Designing a minibinder against a DUF4174 domain-containing protein

The site on this DUF4174 domain-containing protein posed a problem of mixed chemistry. A tryptophan and a methionine-proline-methionine stretch offered nonpolar surface, but they lay among lysines, arginines and acidic residues. A binder had to cover the greasy parts while leaving the charges paired or in water.

Target sequence: MADTDNLNDFLWQSRPVVVFADSENDPRFEQQMALLEAQADALAERDIVVLTDTDASLKSPLRNTLRPRGFMIALIGKDGGVKLRKASPWDVRELTRVVDKMPMRQREVRDRREVDAAQE

Starting binder, 81 residues: MTEYELKVMKELYEIYQEIVAEGGIDLEELAKALKGYPEDLVKDFLKEVFEMSVDFISPEQREEAKRAVKEVLRLYRELRQ

Modelled complex:
């Protein structure tokens, strides 16, 4: 699990999806992580990096910025802006659909087709 | 995206963040700040900023976001003549 003190490391490179819970054993956290892991290739294709924070007592910088209460999932754009947050497990297909409508994602798809043609 | 296009997008988002920090989005102020930037990038920026959350936006709110994009672009074009 990745835990970072600085979302700035991802600016203009990746789209962080941050999953908060009070414990790794929260059923909502376990459900969300299973959904994300099942779609790992689709997430990677869209430059999505999954970050987790399951210990509220540490008062991580992510918690200062996003201020979760219990379970929460948030999508952060390449611009550092919070695009969505939900207090319940999110359908990963819906997450990728939201990303696919982003103009920056659409420009990336055009470039990616050239790279994909060179790789199998 | 080219290195130039990425630089422009970074500048546009910085402008947007400063305007949002003032406690609301004045569309005329935004259009004035954007007037020196290429239209195709301004269009993509506005769509990304105003239209990009589907999960909590009602159809009515989604149409309002589209109208805001259209109004900022109208003002932007007017200022560039």
């Amino acid at each position: 699990m990745a835990d970072t003190d600085n979302l700035n490391d991802f600016l203009w490179q990746s789209r962080p999806v941050v999953v908060f819970a009070d414990s790794e054993n929260d059923p909502r956290f376990e459900q969300q992580m299973a959904l994300l892991e099942a779609q790992a290739d689709a997430l990677a294709e869209r430059d999505i990096v999954v970050l987790t924070d399951t210990d509220a007592s540490l008062k991580s910088p992510l918690r200062n910025t996003l201020r979760p209460r219990g379970f929460m999932i948030a999508l952060i754009g390449k611009d550092g802006g919070v695009k969505l947050r939900k207090a319940s497990p999110w359908d990963v297909r819906e997450l990728t659909r939201v990303v696919d409508k982003m103009p920056m994602r659409q420009r990336e798809v055009r470039d990616r087709r050239e790279v994909d043609a060179a790789q199998e | 995206m080219t290195e130039y296009e990425l630089k422009v997008m970074k500048e546009l988002y910085e402008i947007y963040q400063e305007i949002v920090a003032e406690g609301g989005i004045d569309l005329e102020e935004l259009a004035k700040a954007l007037k020196g930037y290429p239209e195709d990038l301004v269009k993509d920026f506005l769509k990304e900023v105003f239209e990009m959350s589907v999960d909590f936006i009602s159809p009515e709110q989604r149409e309002e976001a589209k109208r805001a994009v259209k109004e900022v672009l109208r003002l932007y074009r007017e200022l560039r003549q």

All structures were computed, and every gain, loss or tie in binding was a prediction rather than a measurement. In the starting model, binder helix 1 ran past target W12, M104 and R107, while helix 3 and the following loop met target M102 through R107.

Judged against the starting design, E48->Y conferred greatly diminished predicted binding. In helix 3, binder E48 had rested against target P103 and M104 and hydrogen-bonded to the M104 backbone. The tyrosine variant could not be placed reliably, so I could only infer that the carboxylate's hydrogen bond mattered.

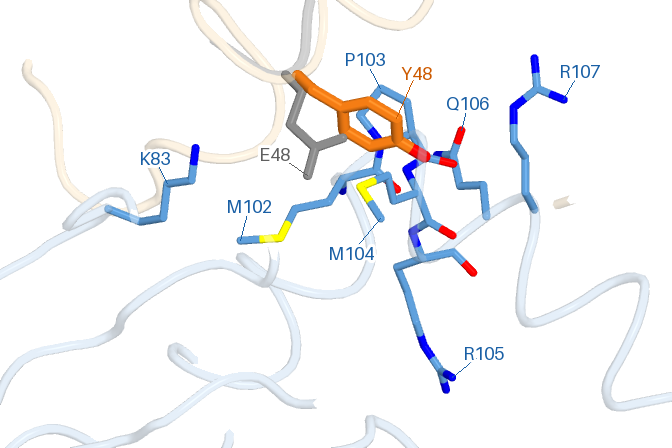
E48->Y overlaid on the earlier pose near target P103 and M104, with the old side chain gray, the new one orange and target residues blue. In every panel, a dashed line is a polar contact in that particular model; the description keeps to bonds found in a majority of the models.

Predicted binding by the M52->L variant surpassed that of the starting design, and the mutation was kept. Both side chains reached from the loop after helix 3 to target M102, which the less flexible leucine may have fitted more readily. Elsewhere, binder T2 gained a backbone hydrogen bond to target D111, and binder E5 a salt bridge to target R110.

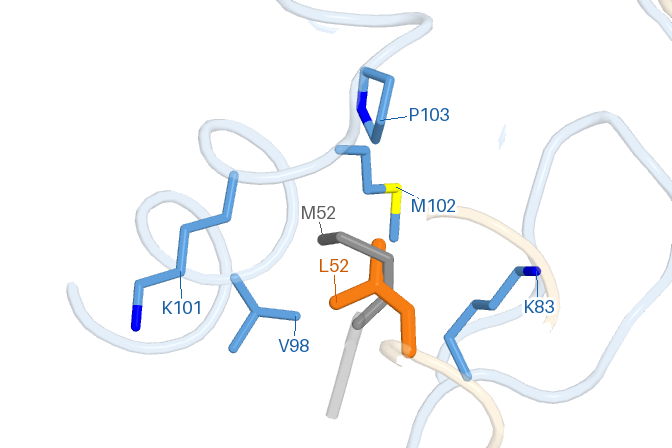
M52->L beside target K101, M102 and P103.

I called D44->E + L52->F a predicted loser against the best design so far. In helix 3, binder residue 44 lost its contact with target P103 and its salt bridge to R107. Binder F52 spread across target K83 and K101 through P103, but the pose shifted and the binder's N-terminus lost its hydrogen bonds to target D111. Neither mutation could be blamed alone.

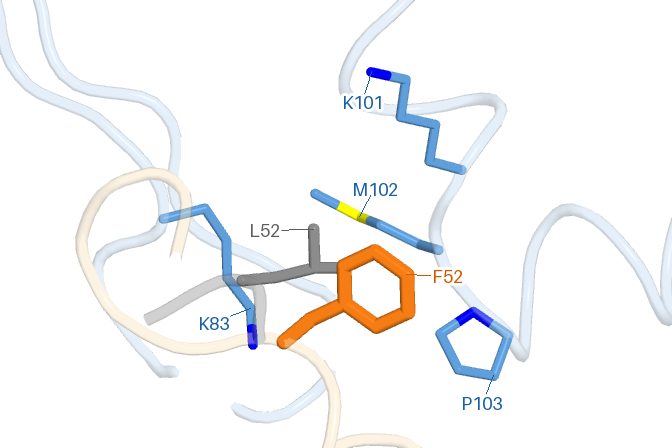
L52->F among target K83, K101, M102 and P103.

Compared with the best design so far, E5->Y conferred little change in predicted binding and was not kept. This helix 1 position traded salt bridges with target R107 and R110 for ring contacts with M104 and R107, and shed a negative charge near target D111. Gains and losses plausibly cancelled.

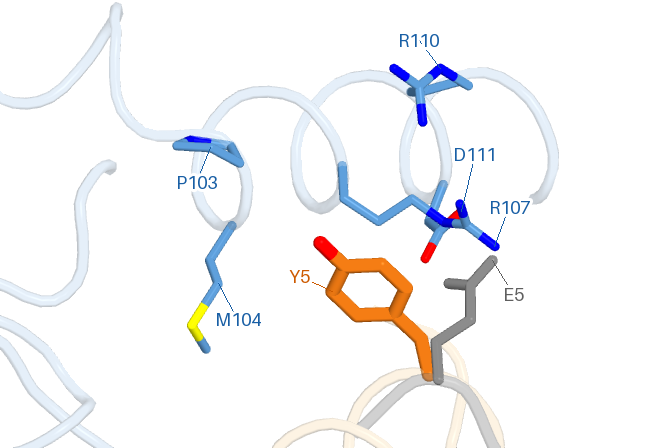
E5->Y near target M104, R107, R110 and D111.

Modelled binding by M9->W + L52->F exceeded that of the best design so far, and both mutations were carried forward. In helix 1, binder M9 had touched only target M104, whereas the larger tryptophan also reached W12. Binder F52 added target K101 and P103 to the leucine's M102 contact, and binder E48 gained a salt bridge to target K83. Broader nonpolar coverage probably helped, though the credit could not be divided.

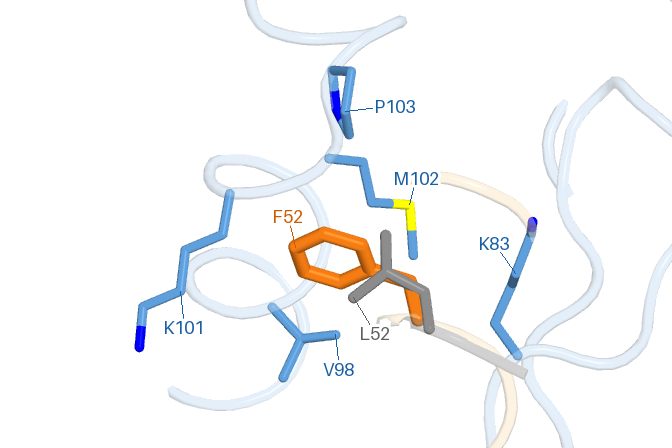
L52->F beside target V98, K101, M102 and P103.

I counted D44->E + S53->Y a heavy loser in predicted binding. Binder E44 preserved the contacts with target P103 and R107, and binder loop residue 53 only grazed the target before and after. These local contacts did not explain the drop, although binder W9 parted from target W12, and binder E48 lost its salt bridge to target K83.

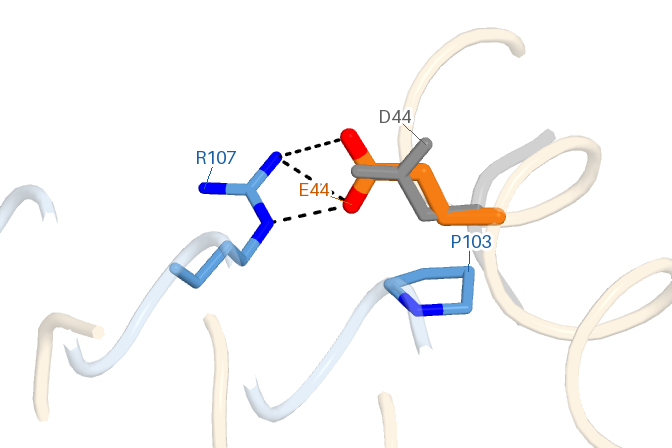
D44->E beside target P103 and R107.

Against the best design so far, M1->F conferred much weaker predicted binding. The binder's first residue kept its backbone hydrogen bond to target D111, but its side chain moved from target R107 to M104. Flexible methionine may have followed the arginine's long side chain better than a rigid ring could.

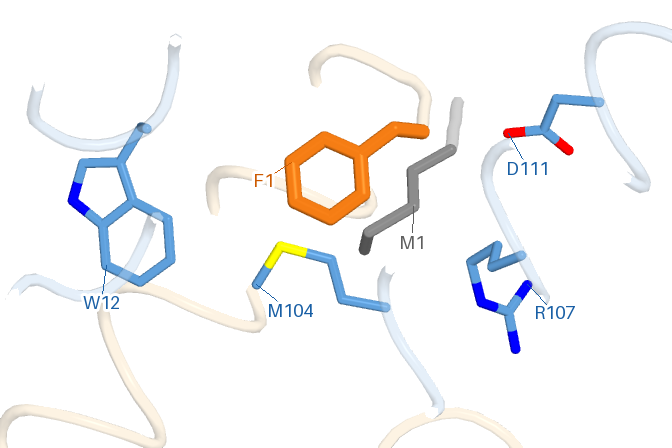
M1->F near target M104, R107 and D111.

Computed binding by the E48->M variant trailed that of the best design so far. Methionine lay against target M102 and P103 but could replace neither the salt bridge to K83 nor the hydrogen bond to the M104 backbone. Together with the tyrosine candidate, this suggested that the position needed its polar interactions, despite the nearby negative charge of target D79.

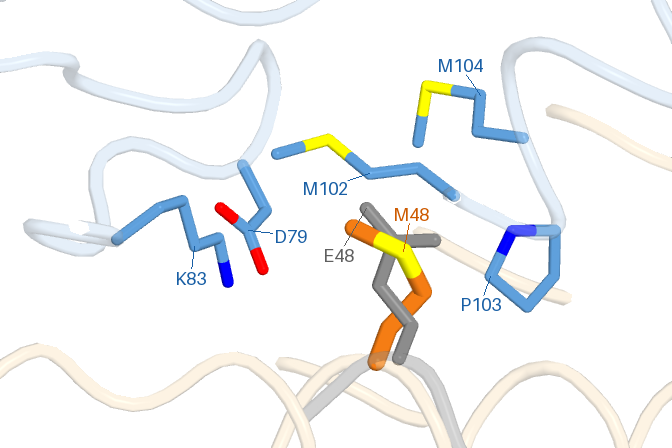
E48->M among target D79, K83, M102, P103 and M104.

I called F52->W + F56->D neutral for predicted binding, and neither mutation was retained. Binder W52 covered the same target residues as phenylalanine. Farther along the loop, binder residue 56 let go of target R85, while binder D55 formed a salt bridge to that arginine, perhaps compensating.

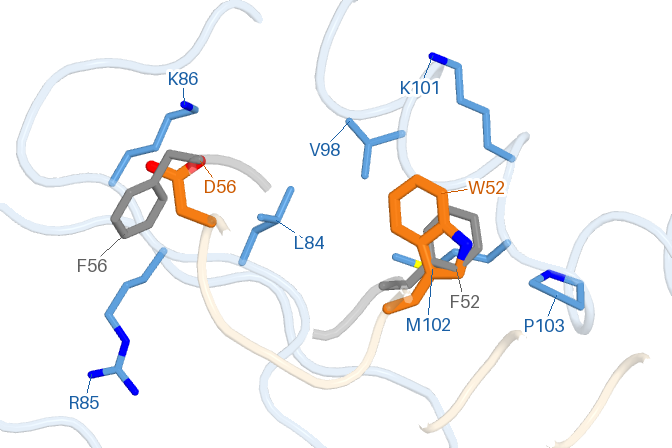
F52->W + F56->D near target R85, K101, M102 and P103.

Relative to the best design so far, F52->K + V54->I sharply diminished predicted binding. Binder K52 abandoned target K101 through P103 and merely brushed K83, while binder loop residue 54 lost its already faint contact. Putting a positive charge at a nonpolar patch flanked by lysines seemed the likelier cause, though it was not tested alone.

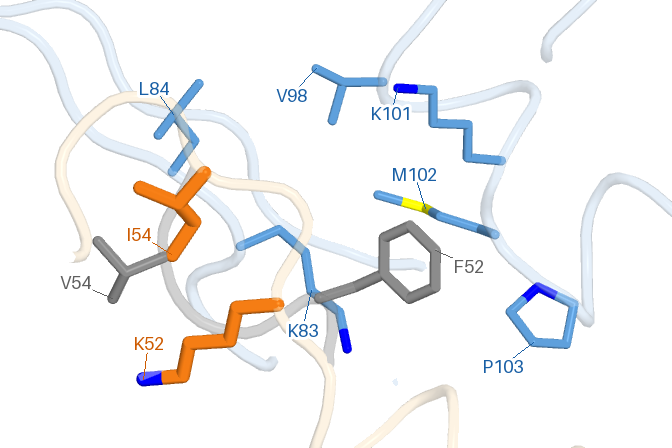
F52->K + V54->I near target K83, L84, K101 and M102.

Predicted binding by the K10->N variant fell far behind that of the best design so far. In helix 1, binder K10 had lain against target W12. Asparagine still touched that residue and even added a hydrogen bond, which apparently was no substitute for a long, positively charged side chain beside the aromatic ring.

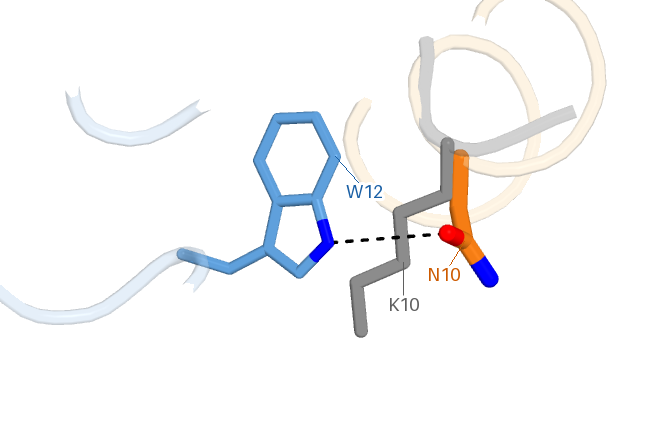
K10->N beside target W12.

I called Y13->T a winner for predicted binding, and it became the best design so far. This helix 1 position stayed in touch with target W12 but gave up its contact and hydrogen bond with D79. Binder L6 now joined W9 and K10 against target W12, so the smaller threonine may have let the helix settle around the ring.

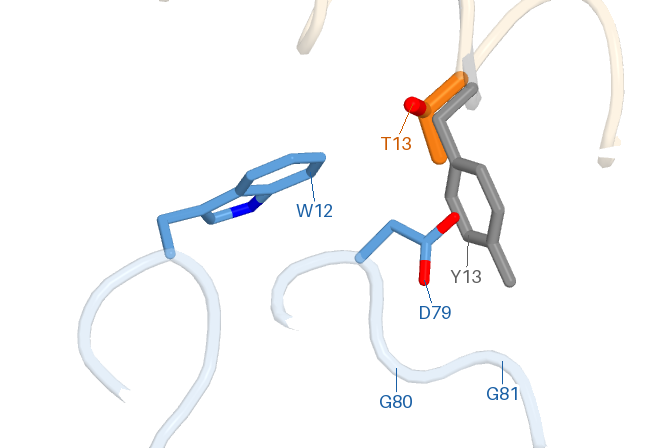
Y13->T near target W12 and D79.

Judged against that new design, K10->W conferred greatly reduced predicted binding. Both side chains touched target W12, so the contacts alone gave no explanation. With both a small polar and a large aromatic replacement faring badly, I suspected a cation-pi attraction, between the lysine's charge and the target ring's electrons.

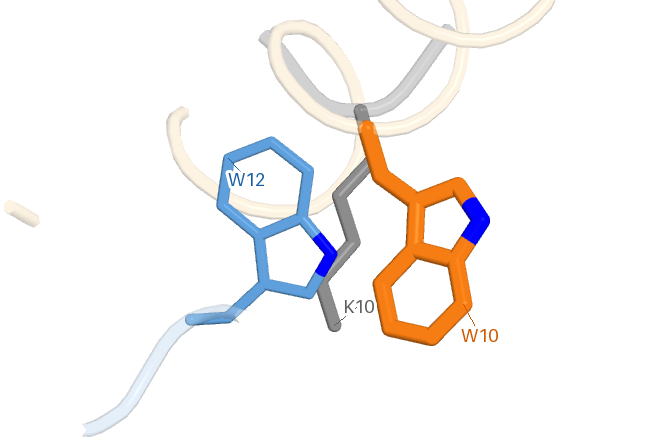
K10->W beside target W12.

Expected binding by the A33->K variant resembled that of the best design so far, and alanine stayed. Neither side chain made lasting contact with the target from this helix 2 position, which probably accounted for the tie.

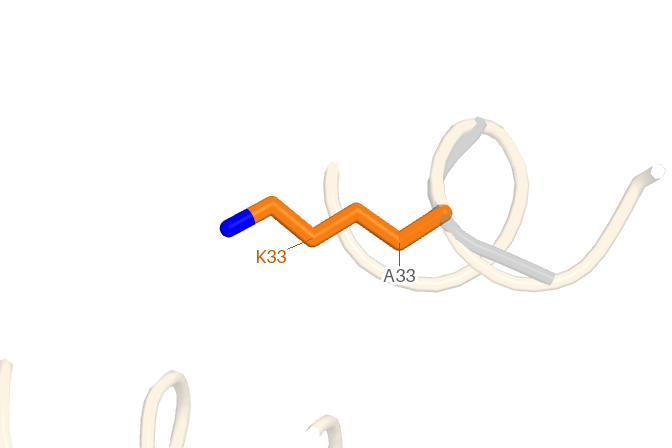
A33->K, with no target residue close enough to draw.

I rated L41->F + D44->Y a loser for predicted binding. In helix 3, binder F41 only skimmed target R107, where leucine had sat against it, and binder Y44 touched target P103 and R107 without the aspartate's salt bridge. The binder shifted, and its M1 lost target M104, R107 and D111. The added bulk, the missing charge or both may have been responsible.

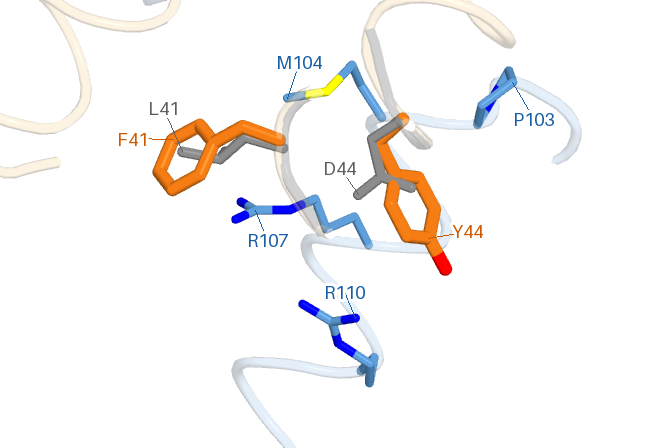
L41->F + D44->Y near target P103 and R107, with the old binder overlaid on the new pose.

Set against the best design so far, L41->D + F52->M conferred diminished predicted binding. Binder D41 gained a salt bridge to target R107, but binder D40 lost its own, so one pairing seemed simply to replace another. Binder M52 no longer reached target P103, and binder M1 released target R107 and D111. The two mutations' effects could not be separated.

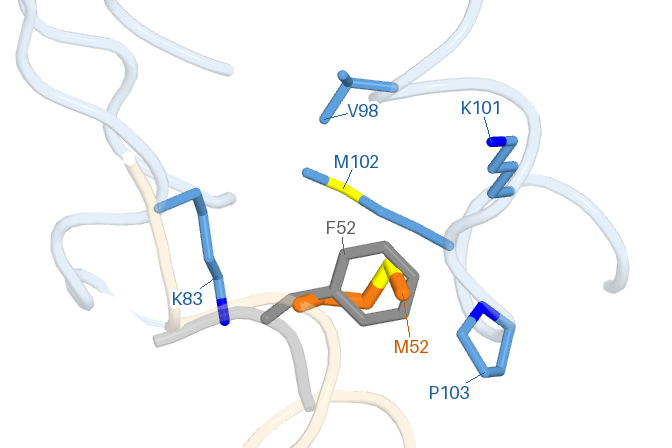
F52->M beside target K101, M102 and P103.

The best design overall carried M9->W + Y13->T + M52->F, with position 52 changed by way of leucine. Its predicted binding was far better than the starting design's, and its interface was modelled with confidence.

Final sequence: MTEYELKVWKELTEIYQEIVAEGGIDLEELAKALKGYPEDLVKDFLKEVFEFSVDFISPEQREEAKRAVKEVLRLYRELRQ

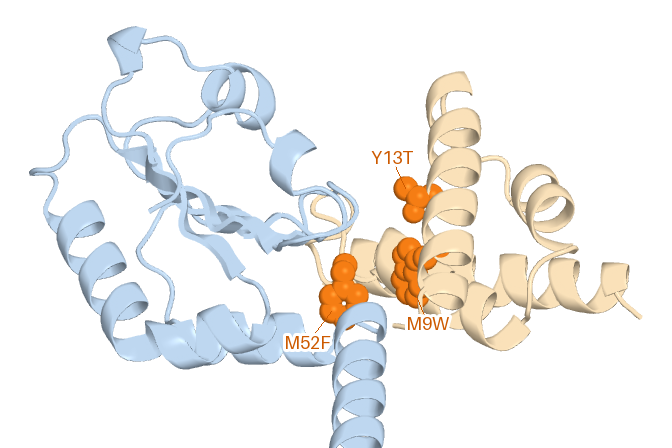
The whole final complex, with the target pale blue, the binder pale orange and the side chains of M9->W + Y13->T + M52->F as orange spheres.

The predictions favored a binder that surrounded target W12 with L6, W9, K10 and a compact T13, with W9 also spanning target P103 and M104. They favored a hydrophobic residue at binder position 52, over target K101 through P103. Leucine beat methionine there, and phenylalanine was part of the best combination. Around these patches, the favored design paired binder acids with target bases: E48 with K83 (and the M104 backbone), D40 and D44 with R107, and the more replaceable E5 with R107 and R110. At the binder's N-terminus, flexible M1 lay along target M104 and R107, while the backbone bonded to D111.

The predictions argued against the tested replacements of binder K10 and E48, and against phenylalanine at position 1. Less certainly, because the mutations came in pairs, they disfavored lysine at 52 and changes to L41 or D44. An extra hydrogen bond or salt bridge did not guarantee better predicted binding.